# Substitutions in a nanobody against a bacterial acyl dehydratase

## The starting design

The target is a bacterial acyl dehydratase, possibly a single domain of it, and the binder is a 118-residue nanobody.

Target sequence: MPPPVTRAMLALYAGASGDHNPIHIDSDAAVAAGLEDVIAHGMLSMAFLGRMLTARVPVEDLVSFRVTFRAPTPVHARPRCTARVVSVDPPADGSDGPRTARLDLTVRLEDGPVTVRGEAVVRLRDTGAVPAPPH

Starting nanobody: QVQLVQSGGGLVQAGGSLRLSCAASVRISSNIRMGWYRQAPGKQRELVADIIGERFELYADSGKGRFTISRDNAKNTVYLQMNRLKPEDTAVYYCHALDTRGGKINAWGQGTQVTVSS

Here is the predicted structure of the unmutated complex.
């Protein structure tokens, strides 16, 4: 789902976010700052993980979501988002309410480093059970 | 209607590898979640891994580091590479396709037995 990081994407995100730091937009400024080229905003990288989560659960079921930035995401990078279930817990009050899953999250660039780590807790409306096969 | 045809299961010794395949009868678009589930005797069916598009992967804890899901758009096929297999991986494995946008795709493969001997 996450597309390659393009210059157009970075320019549009700078406009939408209001973060106009030139290292995200202007290659000359990025080089002057010691980078090879422009890099993505940190929050854009978090948004890739957010899209991965909300493609699976409604946003109201995203109980918590936090990230740690580990490395810059250069222009033209191809991020890969991975979630791993660490635990599935019943409702704390003993009710028949939805279970929650704790997820470890990673963004890794193809042929490159981990750029973001995170964790999330999501409510499972299907109580953690998978649908039965048709037969 | 979407049909999913599975292949690649069987009997393997512990420590061995298998690759499960799941071919779809129609082109699989980027909004289709393809996933692998398994059910061992006496156990509830559980998610093993899924993928949305080519780059949004999710893994259940039980297969950490040993299983890899992938997708070949040219063949309309999703794969589960299972390495360093353990006897507790013995189960019937099912492929599932679901349209994440509420479309009409919600299909299961026929199931394939994976048996890991000690």
């Amino acid at each position: 789902m996450p597309p390659p990081v393009t210059r157009a994407m970075l320019a549009l995100y700078a406009g939408a976010s209001g973060d106009h730091n030139p290292i995200h937009i202007d290659s000359d400024a990025a080089v002057a700052a010691g980078l090879e080229d422009v890099i993505a905003h940190g929050m854009l990288s978090m948004a890739f993980l957010g899209r991965m989560l909300t493609a699976r659960v409604p946003v109201e079921d995203l109980v918590s979501f936090r990230v740690t930035f580990r490395a810059p995401t250069p222009v033209h990078a191809r991020p890969r988002c991975t979630a791993r279930v660490v635990s599935v817990d019943p409702p704390a009050d003993g009710s028949d309410g939805p279970r929650t899953a704790r997820l470890d999250l990673t963004v890794r660039l193809e042929d490159g480093p981990v750029t973001v780590r995170g964790e999330a807790v999501v409510r499972l409306r299907d109580t953690g059970a998978v649908p039965a096969p048709p037969h | 209607q979407v049909q999913l045809v599975q292949s690649g299961g069987g009997l393997v010794q512990a420590g061995g590898s298998l690759r499960l395949s799941c071919a779809a009868s129609v082109r699989i678009s980027s909004n289709i979640r393809m996933g692998w589930y398994r059910q061992a005797p006496g156990k509830q069916r559980e998610l093993v891994a899924d993928i949305i598009g080519e780059r949004f992967e999710l893994y259940a804890d039980s297969g950490k580091g040993r299983f890899t899901i992938s997708r070949d758009n040219a063949k309309n096929t999703v794969y589960l590479q299972m390495n360093r297999l353990k006897p507790e991986d013995t189960a019937v494995y099912y492929c599932h396709a679901l349209d994440t946008r509420g479309g009409k795709i919600n299909a299961w493969g026929q199931g394939t037995q994976v048996t890991v001997s000690s």

Numbering is sequential along each chain, not by antibody convention. All structures and effects come from comparing computational predictions, and none is measured.

The nanobody sits on the target mainly through CDR2. Its Arg55, Glu57 and Tyr59 make backbone hydrogen bonds with Cys81, Ala83 and Val85 of a target strand. Nearby, binder Phe56 packs against Arg51 and Met52 of a target helix, and binder Asp50 forms a salt bridge with Arg56 of that helix. Framework residues Tyr37, Arg45, Tyr94 and Trp108 meet the target's C-terminal tail between Val130 and Pro133.

Each round is compared with the reference, meaning the best design so far.

## Round 1: p.Leu58Ala

Engineered into the starting design, p.Leu58Ala is predicted to loosen binding greatly. Leu58 in CDR2 packs against target Arg56 and Ala83, bridging helix and strand. Alanine's methyl group is probably too short to fill that space, and the variant has no reliable pose. The reference stands.

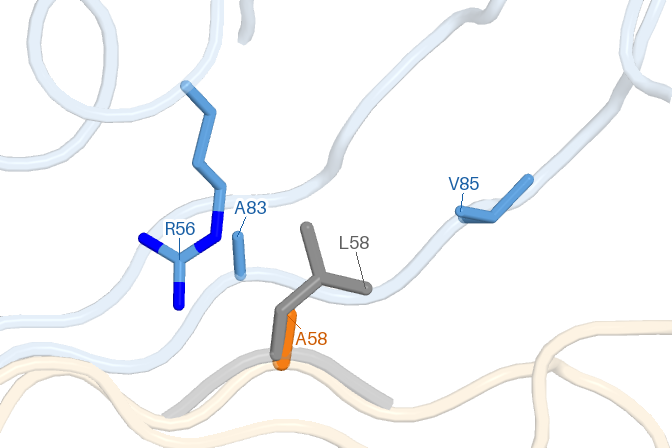
The p.Leu58Ala variant overlaid on the earlier pose, with the old side chain gray, the new one orange, and target Arg56, Ala83 and Val85 blue. These views use one predicted model apiece and draw its polar contacts as dashes; the text follows the consensus of the predictions, so the two can differ.

## Round 2: p.Tyr59Val

With p.Tyr59Val, binding is expected to fall far below the reference. Tyr59 in CDR2 rests on target Thr82 while its backbone pairs with Ala83 and Val85. Valine offers the same backbone groups, yet no convincing complex forms, which suggests that the broad aromatic side chain matters. Tyrosine stays.

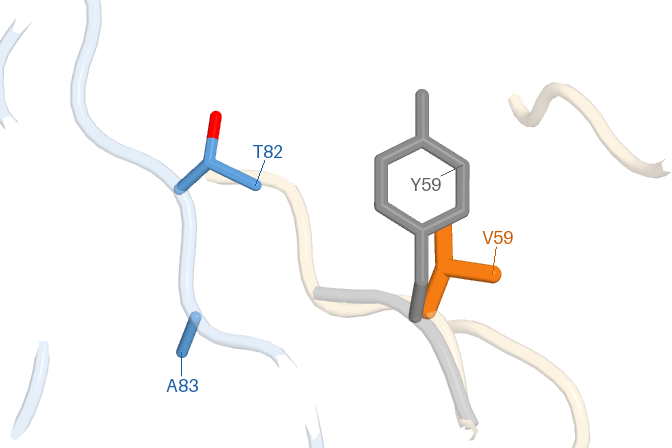
Close-up of p.Tyr59Val with target Thr82 and Ala83.

## Round 3: p.Gly53Leu

Think of p.Gly53Leu as a large downgrade to predicted binding. Gly53 only grazes target Met1, so lost contacts hardly explain why the variant's placement becomes uncertain. Glycine may allow a CDR2 backbone shape that leucine resists, or there may be no room for a side chain. Glycine stays.

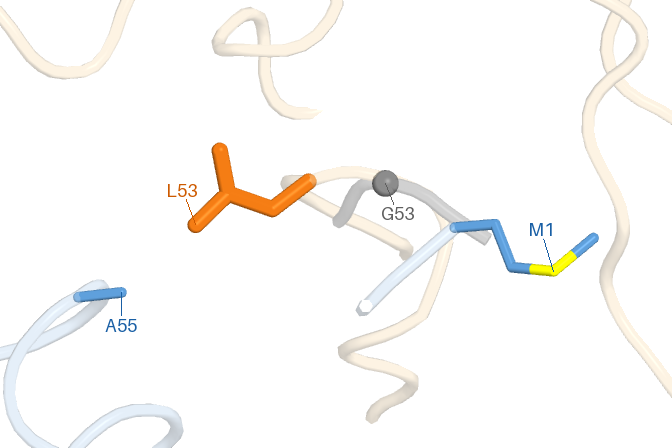
Close-up of p.Gly53Leu with target Met1 and Ala55.

## Round 4: p.Arg55Glu

The p.Arg55Glu variant's modelled binding outperforms the reference. Arg55 in CDR2 forms a salt bridge with target Glu110 but lies close to the positive Arg78 and Arg80. Glu55 gives up the bridge, packs on target Pro2 and Pro3, and keeps the backbone bond to Cys81. The pose shifts, and binder Glu54 gains a hydrogen bond to the target's Met1 backbone. Relief of charge repulsion plausibly outweighs the lost bridge. This variant becomes the reference.

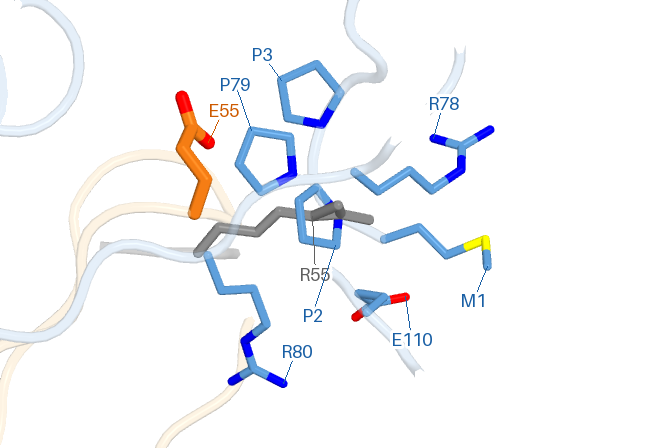
Close-up of p.Arg55Glu with target Pro2, Pro3, Arg78, Arg80 and Glu110.

## Round 5: p.Ile51Tyr

As a result of p.Ile51Tyr, much predicted affinity is lost. Ile51 in CDR2 makes only glancing contact with target Arg56, and the variant finds no dependable pose. The contacts give no clear reason, though a bulky ring could disturb the packing that supports CDR2. The substitution is dropped.

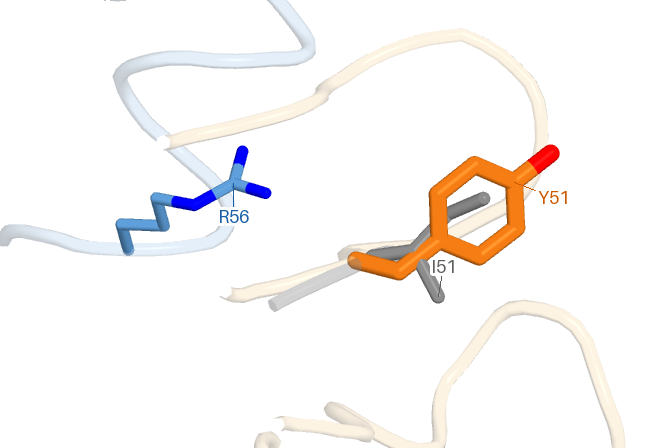
The p.Ile51Tyr variant overlaid on the earlier pose, beside target Arg56.

## Round 6: p.Phe56Trp, p.His96Leu and p.Thr100Ala

Engineered into the reference together, p.Phe56Trp, p.His96Leu and p.Thr100Ala loosen predicted binding severely. Binder Phe56 packs on target Arg51, Met52 and Cys81 and hydrogen-bonds through its backbone to Arg56. In CDR3, His96 has no consistent target contact and Thr100 just brushes Ala55. Tryptophan may overfill the phenylalanine site, but without a reliable pose or single variants, the cause remains open. None is kept.

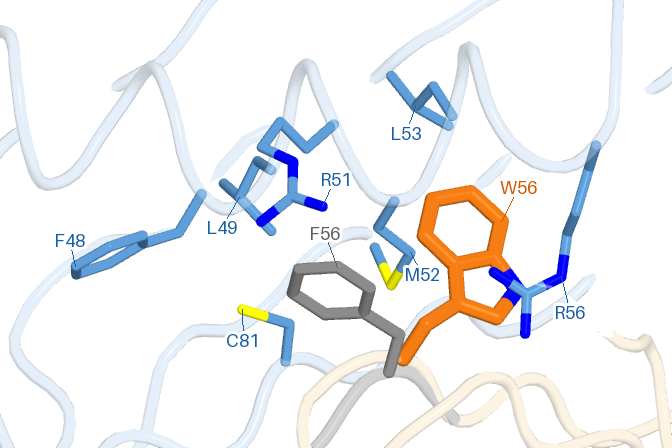
The p.Phe56Trp substitution overlaid on the earlier pose, among target Phe48, Arg51, Met52, Arg56 and Cys81.

## Round 7: p.Ile51Asp, p.Glu57Thr and p.Tyr59Glu

Once p.Ile51Asp, p.Glu57Thr and p.Tyr59Glu are combined, binding is expected to decrease sharply. In the reference, Glu57 forms a salt bridge with target Arg80 and a hydrogen bond with Thr82, while Tyr59 packs on Thr82 and Arg84. The set removes that acid and that ring, and puts a charge at the hydrophobic position 51. Any of these could explain why the complex no longer settles. All are dropped.

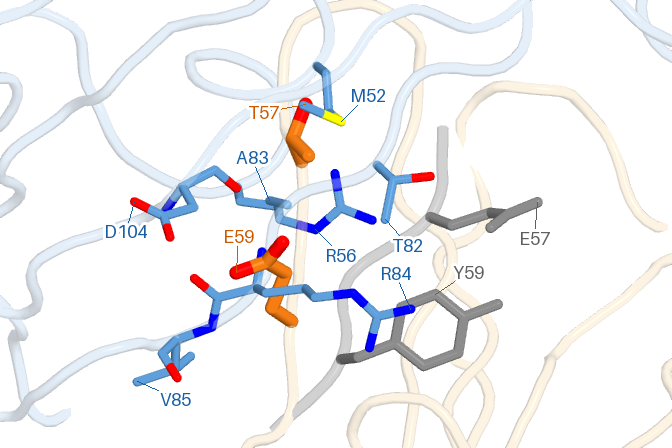
The p.Glu57Thr and p.Tyr59Glu substitutions overlaid on the earlier pose, with target Thr82, Ala83, Arg84 and Val85.

## Round 8: p.Arg33Lys

Think of p.Arg33Lys as an upgrade to predicted binding. Arg33 in CDR1 holds its positive charge close to target Arg56. Lysine is also positive but smaller, and here it scarcely touches that residue, which may ease crowding between like charges. Binder Thr100 also gains a hydrogen bond to the backbone of target Ala55. The new reference carries Lys33 and Glu55.

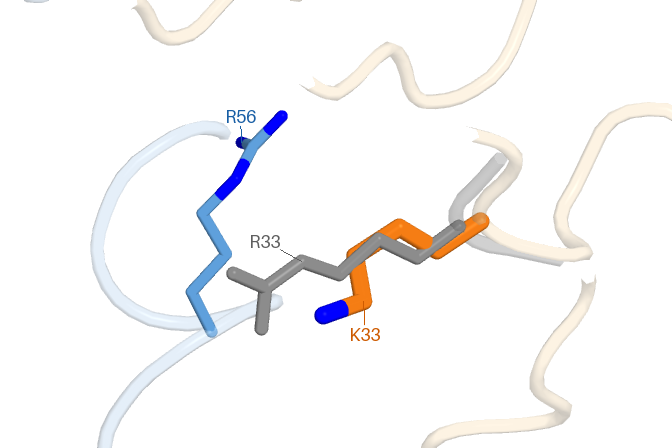
Close-up of p.Arg33Lys with target Arg56.

## Round 9: p.Asp50Asn, p.Phe56Ser and p.Glu57Met

The variant combining p.Asp50Asn, p.Phe56Ser and p.Glu57Met is predicted to underperform the reference by a wide margin. It removes the acids paired with target Arg56 and Arg80, along with the ring lying against Arg51, Met52 and Cys81. No trustworthy pose remains, and this round cannot apportion the loss. The reference is unchanged.

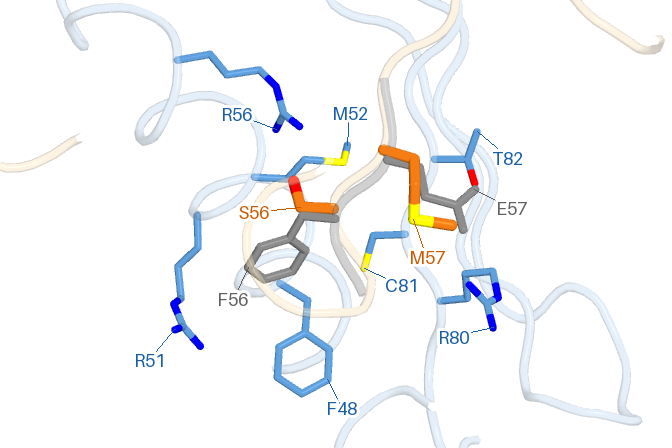
The p.Glu57Met and p.Phe56Ser substitutions overlaid on the earlier pose, with target Arg51, Met52, Arg80, Cys81 and Thr82.

## Round 10: p.Leu58Ala

As a result of p.Leu58Ala, now on the Lys33 and Glu55 background, predicted affinity is lost, though less than in round 1. This time a pose holds. Ala58 meets target Pro131 in place of leucine's partners, Arg56 and Ala83, and binder Thr100 loses its bond to target Ala55. The tail contact apparently does not compensate. The reference keeps leucine.

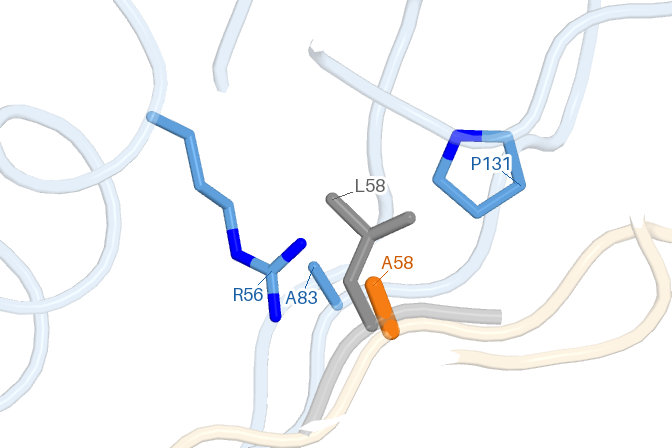
Close-up of p.Leu58Ala with target Arg56, Ala83 and Pro131.

## Round 11: p.Asp50Asn

Engineered into the reference alone, p.Asp50Asn is predicted to loosen binding greatly. Asparagine is nearly the size of aspartate but neutral, so it cannot form the salt bridge with target Arg56. The variant has no reliable pose, pointing to the charge itself as important. Asp50 stays.

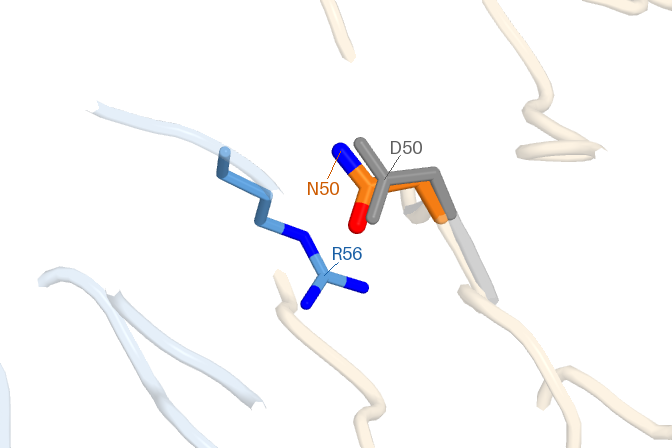
The p.Asp50Asn variant overlaid on the earlier pose, beside target Arg56.

## Round 12: p.Ile51Val, p.Glu55Met and p.Leu58Ala

Once p.Ile51Val, p.Glu55Met and p.Leu58Ala are combined, binding is expected to increase relative to the reference. Where Glu55 lay on target Pro2 and Pro3, the flexible, hydrophobic Met55 packs on Phe48, Pro79 and Cys81, keeping the backbone bond. Val51 has no regular target contact. Ala58 again trades Arg56 and Ala83 for Pro131, and framework Leu47 and Ala60 gain contacts with target Gly128 and Pro131, respectively.

Some helix contacts go: binder Ile52 and Thr100 lose their hold on target Ala55, and binder Phe56 loses its backbone bond to Arg56. Since p.Leu58Ala alone lowers predicted binding, the gain seems to need one or both of its companions. All three enter the reference.

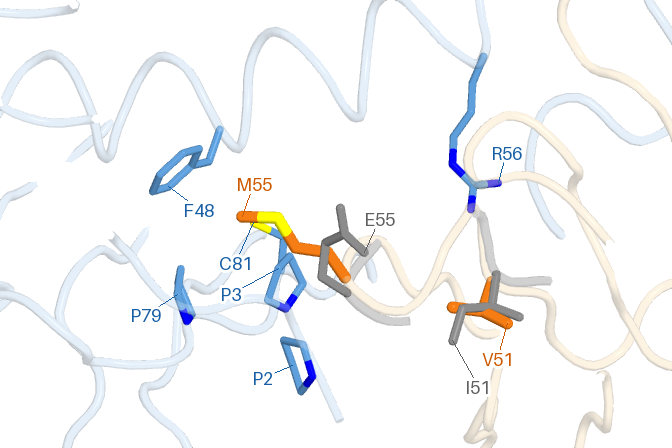
Close-up of p.Glu55Met and p.Ile51Val with target Phe48, Arg56, Pro79 and Cys81.

## Round 13: p.Lys33Arg

Think of the reversion p.Lys33Arg as a downgrade to modelled binding. In the current reference, both Lys33 and its replacement sit near the like charge of target Arg56, but only lysine hydrogen-bonds to the backbone of target Gly128. That bond, more than any escape from repulsion, may explain its advantage here. Lysine stays.

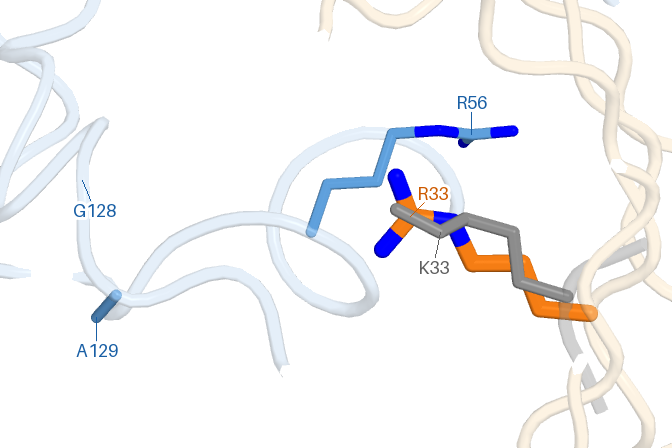
Close-up of p.Lys33Arg with target Arg56, Gly128 and Ala129.

## Round 14: p.Met55Ser

The p.Met55Ser variant's predicted binding falls far short of the reference. Serine keeps the backbone bond to target Cys81 but loses methionine's packing on Phe48, Pro79 and Cys81. Binder Phe56 regains its bond to target Arg56 without rescuing the design. This single substitution supports a real role for the long hydrophobic side chain, and Met55 stays.

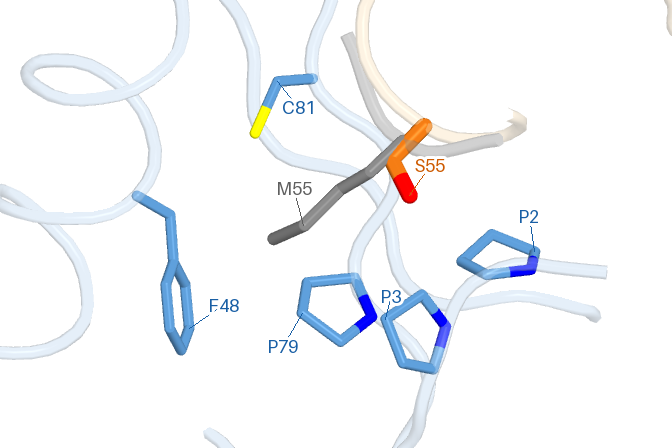
Close-up of p.Met55Ser with target Phe48, Pro79 and Cys81.

## Round 15: p.Glu54Trp

As a result of p.Glu54Trp, predicted affinity drops steeply. Glu54 in CDR2 packs on target Met1 and hydrogen-bonds to its backbone. Tryptophan only skims Met1, Pro2, Pro3 and Arg80. The pose shifts and binder Met55 loses its packing on target Cys81, so the large ring seems to unseat its neighbour too. Glutamate stays.

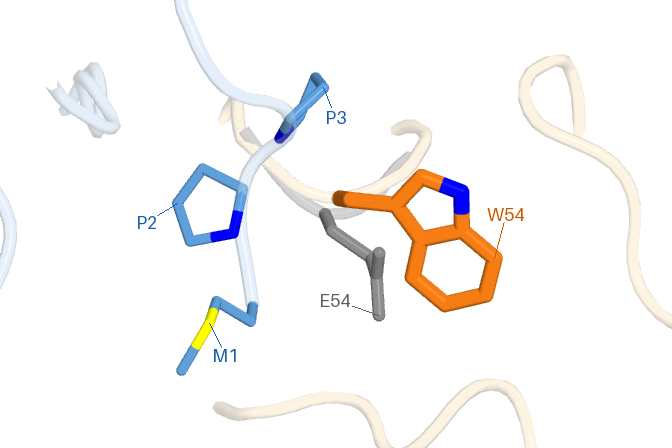
Close-up of p.Glu54Trp with target Met1, Pro2 and Pro3.

## Round 16: p.Asp50Ser

Engineered into the reference, p.Asp50Ser loosens computed binding severely. The salt bridge with target Arg56 disappears, Ser50 finds no lasting partner, and the nanobody adopts a different pose. As with asparagine, losing the charge appears to remove an anchor. Asp50 stays.

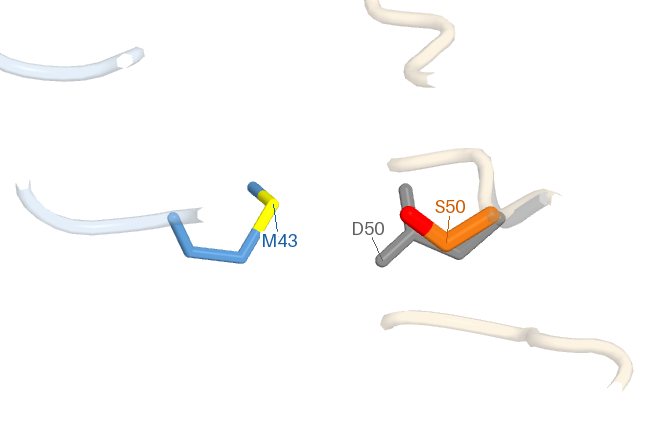
Close-up of p.Asp50Ser near target Met43, with the earlier binder overlaid on the variant's pose.

## What this target wants from a binder

The best design comes from round 12 and differs from the start by p.Arg33Lys, p.Ile51Val, p.Arg55Met and p.Leu58Ala. Its predicted binding is far better than the starting design's, and its interface is modelled with confidence.

Final nanobody: QVQLVQSGGGLVQAGGSLRLSCAASVRISSNIKMGWYRQAPGKQRELVADVIGEMFEAYADSGKGRFTISRDNAKNTVYLQMNRLKPEDTAVYYCHALDTRGGKINAWGQGTQVTVSS

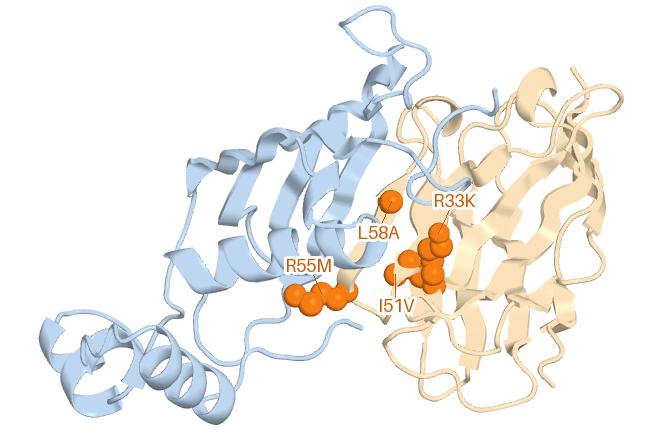
The whole final complex, with the target pale blue, the binder pale orange, and side chains that differ from the start as orange spheres.

The predictions favor a CDR2 whose backbone pairs with target Cys81, Ala83 and Val85 through positions 55, 57 and 59. They favor an acid at 50 for target Arg56, a long hydrophobic side chain at 55 for Phe48 and Pro79, and tyrosine at 59 over Thr82 and Arg84. Glutamate suits position 54 beside target Met1, and lysine suits 33 better than arginine. Binder Phe56 on the helix and Glu57 opposite Arg80 look worth keeping, although neither is changed alone. Alanine at 58, resting on the target's tail, is supported only alongside Val51 and Met55.

The predictions argue against neutralizing Asp50, placing arginine or serine at 55, adding bulk at 51, 53 or 54, and shrinking position 58 or 59 on its own.